Client: What is the target, and where does the binder sit on it?

Consultant: The target is the KH-like domain of the GTPase Der from Thermoanaerobacter pseudethanolicus. The site is a largely helical surface, with hydrophobic side chains bordered by polar ones.

Client: The binder is a nanobody, and these are the sequences.

Target: KRITTGLLNNVLNEAMLMFPPPADKGKPLKVYYTSQVGIKPPSFVVFVNEPELMHFSYLRFIENTLRQNFGFEGVPVVISTRKRG

Starting design: EVQLVESGGGLVQPGGSLRLSCAASGRTSSISIMAWYRQAPGKGRELVAGILDDGLISYADSVKGRFTISRDNAKNTLYLQMNSLRPEDTAVYYCAALRIVRATPDDTEPRKSIYWGQGTLVTVSS

How do they meet?

Consultant: Every structure and binding outcome here comes from computation, not from experimental measurement. Residues are numbered sequentially along each chain, without an antibody scheme. The binder's CDR2 gathers around target Phe19, while Ile33 in CDR1 and Leu98 and Ile114 in CDR3 cover target Met18. CDR3 also reaches target Leu7, Asn69 and Phe70. Each variant is compared with the reference, meaning the best design so far.

Client: What happens with arginine in place of Leu56, in CDR2?

Consultant: It is expected to help, and this variant becomes the reference. Leucine rests against target Phe19, whereas arginine forms a hydrogen bond to the backbone of target Ser57. Its length and polar tip plausibly buy an interaction worth more than the hydrophobic contact it gives up.

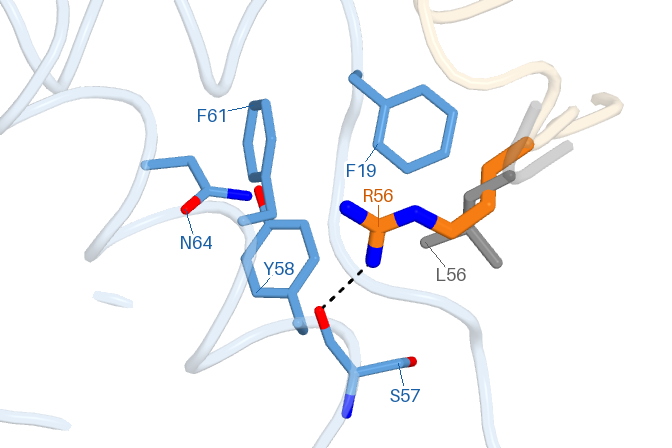
Arginine (orange) in place of binder Leu56 (gray), with target residues in blue, including Phe19, Ser57 and Phe61. These views use one predicted model apiece and draw its polar contacts as dashes; the text follows the consensus of the predictions, so the two can differ.

Client: And phenylalanine in place of Ala97, in CDR3?

Consultant: That scores about level with the reference, so alanine stays. Either side chain only grazes target Met18, and neighboring binder Ala96 loses its packing against that methionine. The ring adds bulk without finding more target surface.

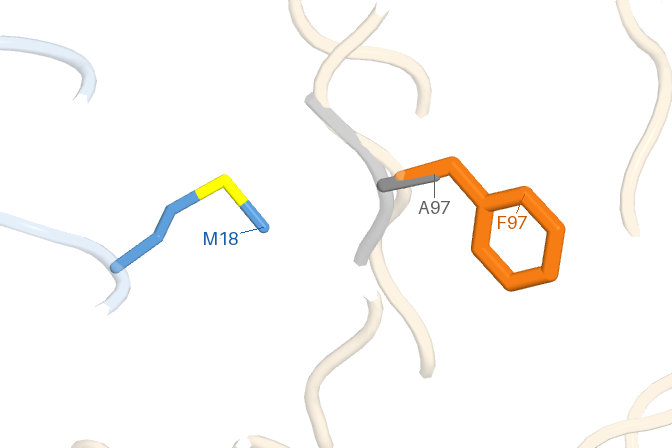
Phenylalanine in place of binder Ala97, with target Met18.

Client: What about valine in place of Gly50, in CDR2?

Consultant: It is computed to be neutral and is not kept. Glycine hardly reaches target Met18 and Phe19, while valine packs against Phe19. However, binder Ser58 loses its contact with that ring, and binder Pro105 loses target Lys1, so gains and losses may cancel.

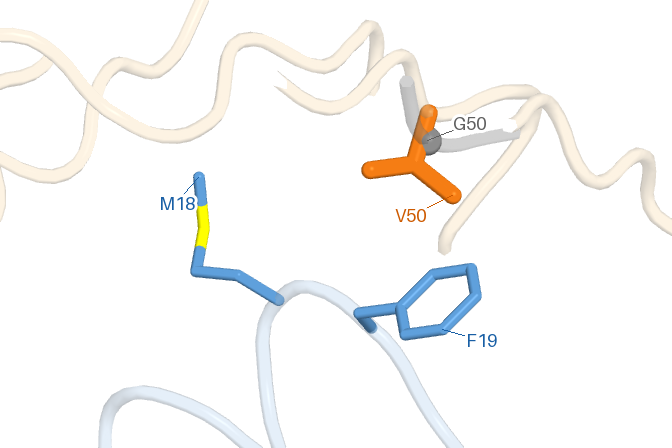
Valine in place of binder Gly50, with target Met18 and Phe19.

Client: How does lysine in place of Ser58, also in CDR2, fare?

Consultant: It is expected to hurt badly. Serine lies against target Phe19, but with lysine the binder has no reliably predicted placement, so there are no new contacts to interpret. A charged group may be poorly suited to this hydrophobic neighborhood.

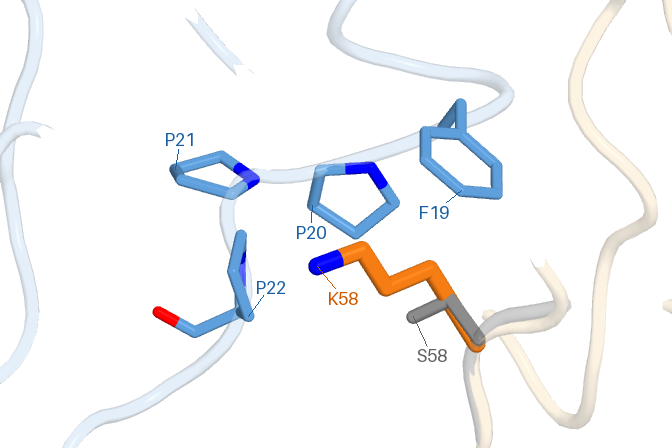
Lysine in place of binder Ser58, overlaid on the reference pose, with target Phe19, Pro20, Pro21 and Pro22.

Client: And isoleucine in place of Ser58?

Consultant: This variant scores far below the reference, and serine stays. Again, an uncertain binding arrangement replaces one with a defined contact to target Phe19. Hydrophobicity alone is apparently not enough, and isoleucine's branch next to the backbone may fit poorly here.

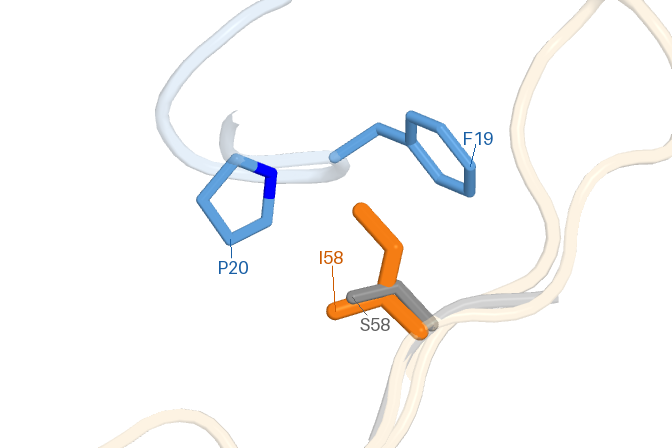
Isoleucine in place of binder Ser58, overlaid on the reference pose, with target Phe19 and Pro20.

Client: What does tyrosine in place of Leu52 do in that loop?

Consultant: The variant is expected to be a much weaker binder, so leucine remains. Leucine contacts two target rings, Phe19 and Phe61, whereas the tyrosine variant cannot be positioned with confidence. One inference is that a longer, rigid side chain with a hydroxyl cannot settle against both rings as leucine does.

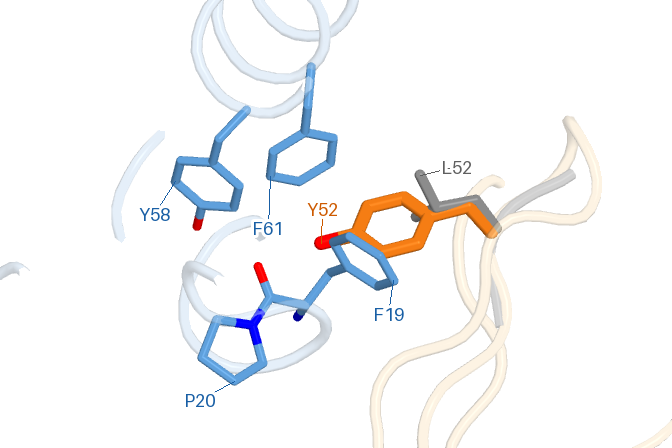
Tyrosine in place of binder Leu52, overlaid on the reference pose, with target Phe19, Pro20, Tyr58 and Phe61.

Client: What about threonine in place of Ile57, in CDR2?

Consultant: That mutation is computed to be favorable, and it joins Arg56 in the reference. Both side chains merely brush target Phe19, and binder Ala96 loses its packing against target Met18. Threonine is smaller and more polar, but the contacts do not explain the gain.

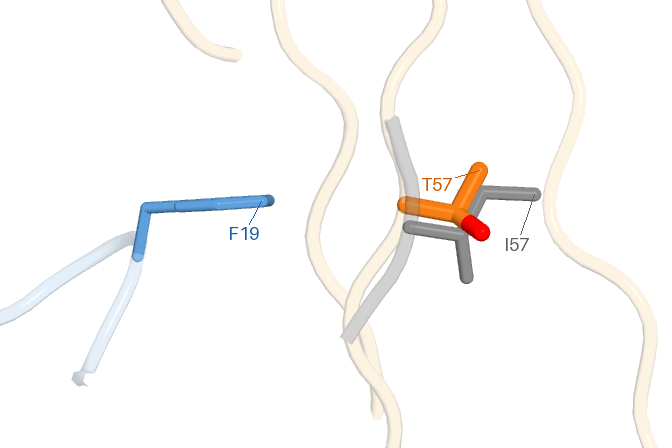
Threonine in place of binder Ile57, with target Phe19.

Client: In CDR3, what comes of tyrosine in place of Ala103?

Consultant: This is expected to be a stronger binder and becomes the reference. Alanine touches target Leu7 and Phe70, and its backbone forms a hydrogen bond with the backbone of target Asn69. Tyrosine keeps all of that and adds packing against target Val11 and Asn69. Further along the loop, binder Thr108 now meets target Thr4, and binder Pro110 meets target Leu7. The ring probably fills space that alanine leaves open, and may help seat the loop.

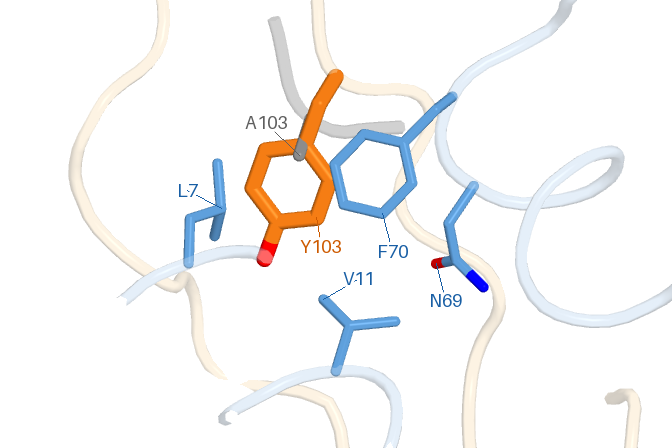
Tyrosine in place of binder Ala103, with target Leu7, Val11, Asn69 and Phe70.

Client: And asparagine in place of Tyr103?

Consultant: It is computed to be strongly unfavorable, so tyrosine stays. Asparagine retains the backbone hydrogen bond and the contacts with target Leu7 and Phe70, but loses the packing against Val11 and Asn69. Binder Val101 also loses its backbone hydrogen bond to target Asn69, and binder Thr108 parts from target Thr4. A small polar amide seems a poor match for this mostly hydrophobic patch.

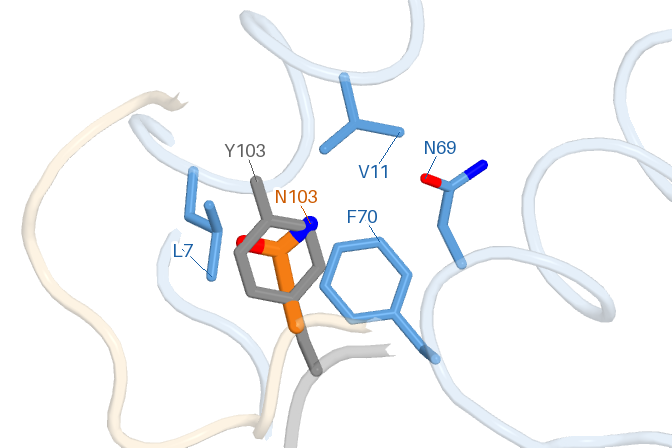
Asparagine in place of binder Tyr103, with target Leu7, Val11, Asn69 and Phe70.

Client: How about glutamine in place of Asp53, in CDR2?

Consultant: Little change is expected, and aspartate is retained. Both residues form a hydrogen bond to target Gln68, which suggests that this contact does not depend on a negative charge.

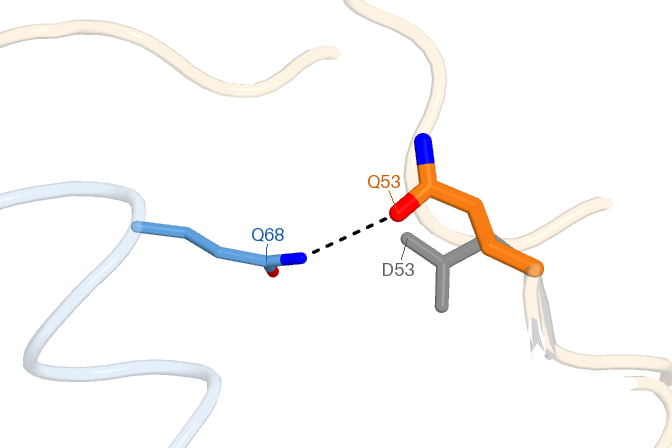
Glutamine in place of binder Asp53, with target Gln68.

Client: What of serine in place of Arg99, in CDR3?

Consultant: It scores about the same as the reference and is set aside. Arginine only skims target Asn69, and serine has no consistent contact with the target. There seems to be little interaction here to lose.

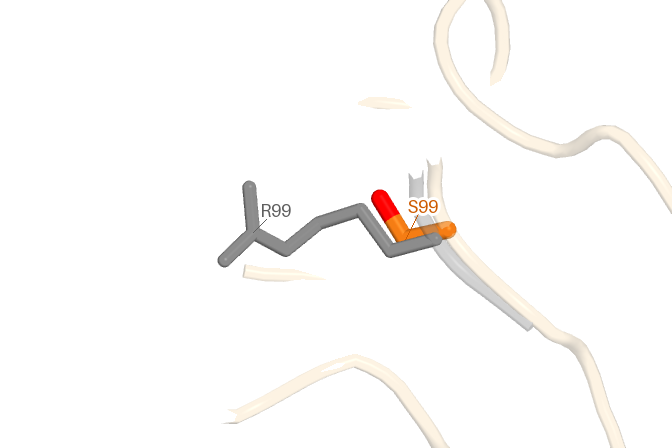
Serine in place of binder Arg99, with no target residue near enough to show.

Client: Back in CDR2, what about tryptophan in place of Thr57?

Consultant: The mutation is computed to be neutral, so the reference stands. Despite its size, tryptophan makes only the same marginal contact with target Phe19 as threonine. Its ring presumably lies mostly outside the interface.

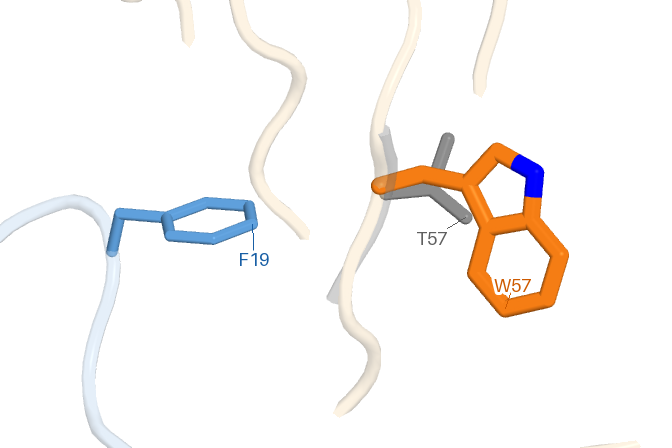
Tryptophan in place of binder Thr57, with target Phe19.

Client: And valine in place of Thr57?

Consultant: That also scores level, and threonine stays. Valine has a similar shape without the hydroxyl, and likewise just grazes target Phe19. Since valine and tryptophan both match threonine, neither polarity nor small size accounts for threonine's predicted advantage over isoleucine.

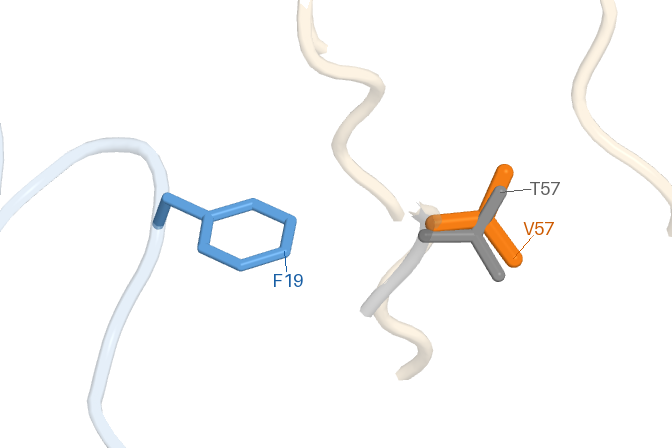
Valine in place of binder Thr57, with target Phe19.

Client: What does lysine in place of Arg99 do?

Consultant: It is expected neither to help nor to hurt, and arginine remains. Lysine preserves the positive charge and the faint contact with target Asn69. Taken with the serine variant, this suggests that charge matters little at this position.

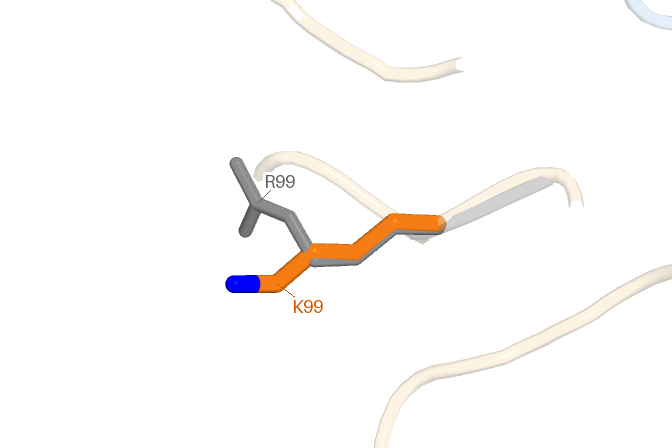
Lysine in place of binder Arg99, with no target residue near enough to show.

Client: How does tryptophan in place of Ile51, in CDR2, compare?

Consultant: Predicted binding is essentially unchanged, so isoleucine is kept. Its slight touch on target Phe19 gives way to no stable target contact. Elsewhere, binder Tyr37 in the framework gains a hydrogen bond to the backbone of target Leu17, and both it and binder Ala96 gain packing against target Met18. These indirect additions bring no net benefit.

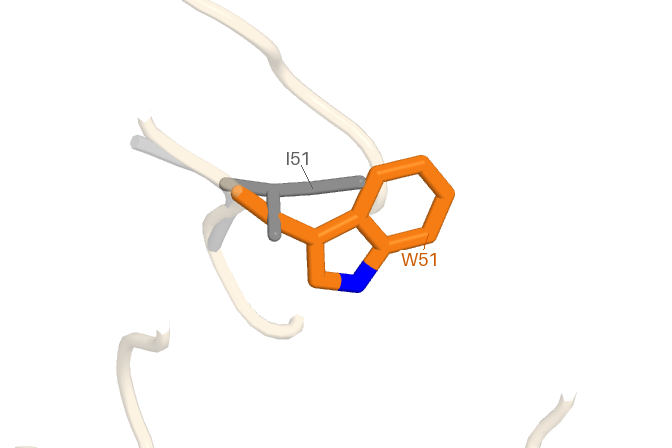
Tryptophan in place of binder Ile51, with no target residue near enough to show.

Client: In CDR1, what about arginine in place of Ser32?

Consultant: It scores on a par with the reference and is not carried forward. Serine scarcely reaches target Gln68. Arginine lies against target Phe61, Thr65 and Gln68, with hydrogen bonds to the latter two and to the Phe61 backbone. Meanwhile, binder Ile33 loses its packing against target Ala15, as does binder Ile100 against target Asn69. Those losses, or the cost of holding a flexible side chain still, may offset the new contacts.

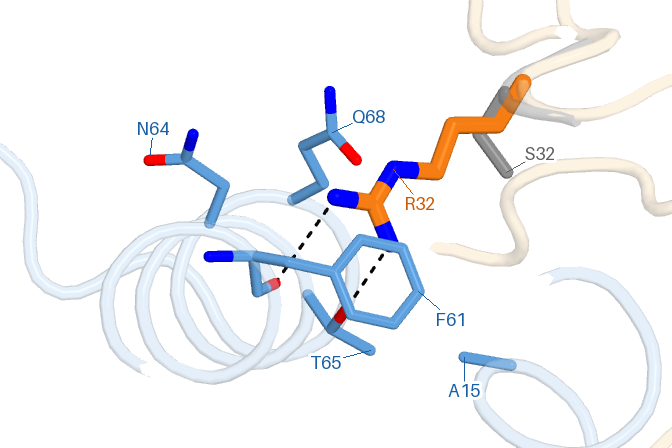
Arginine in place of binder Ser32, with target Ala15, Phe61, Thr65 and Gln68.

Client: And tyrosine in place of Ser58, in CDR2?

Consultant: It is computed to be about neutral, so serine remains. Tyrosine keeps the contact with target Phe19, adding packing against target Met18 and a hydrogen bond to its backbone. Binder Tyr37 gains a hydrogen bond to the target Leu17 backbone and binder Ala96 meets Met18, but binder Ile33 and Pro105 lose target Ala15 and Lys1, respectively. Because tyrosine is tolerated, size alone cannot explain the lysine and isoleucine results. A flat ring may fit where a charged or branched side chain does not.

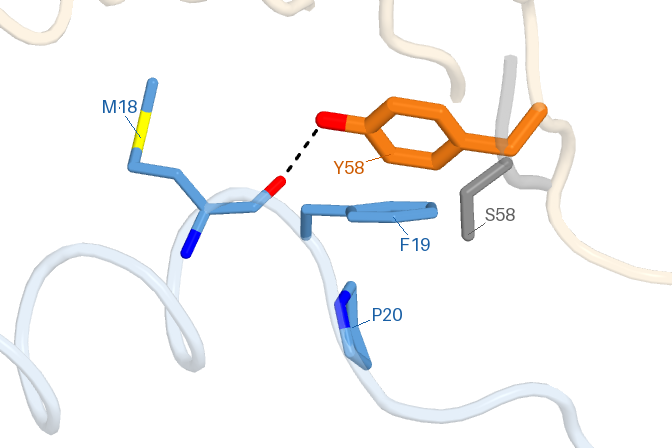
Tyrosine in place of binder Ser58, with target Met18, Phe19 and Pro20.

Client: Which design is best overall?

Consultant: It is the one with arginine in place of Leu56, threonine in place of Ile57 and tyrosine in place of Ala103. It scores far above the starting design, and its interface is predicted with confidence.

Final design: EVQLVESGGGLVQPGGSLRLSCAASGRTSSISIMAWYRQAPGKGRELVAGILDDGRTSYADSVKGRFTISRDNAKNTLYLQMNSLRPEDTAVYYCAALRIVRYTPDDTEPRKSIYWGQGTLVTVSS

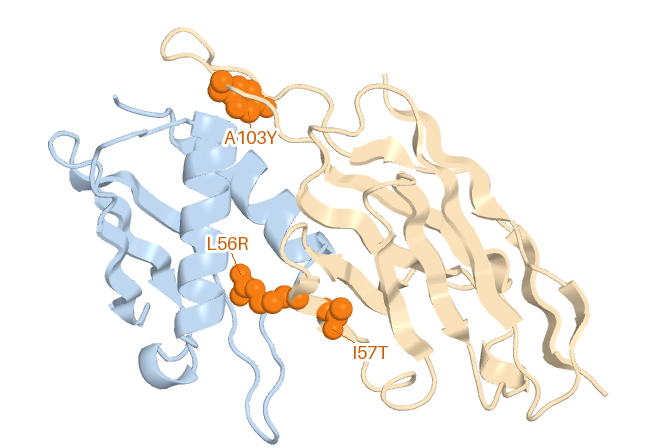
The whole final complex, with the target pale blue, the binder pale orange and the side chains that differ from the start as orange spheres.

Client: So what does this target want from a binder?

Consultant: The predictions favor hydrophobic cover over two patches. On one, binder Ile33, Leu52, Leu98 and Ile114 together cover target Ala15, Met18, Phe19 and Phe61, though only Leu52 is probed by a variant. On the other, an aromatic side chain at binder position 103 spans target Leu7, Val11 and Phe70, while the backbones of binder Val101 and Tyr103 form hydrogen bonds to target Asn69.

Around these patches, they favor arginine at binder position 56, reaching the target Ser57 backbone despite the like charge of target Arg60 nearby. Binder position 58 accepts serine or tyrosine, position 53 aspartate or glutamine, and position 57 threonine, valine or tryptophan ahead of isoleucine.

They argue against tyrosine at binder position 52, lysine or isoleucine at 58, and asparagine at 103. Extra bulk at binder positions 32, 50, 51 and 97 brings no expected gain, nor does serine or lysine at 99, so any new contact needs weighing against what the rest of the interface gives up.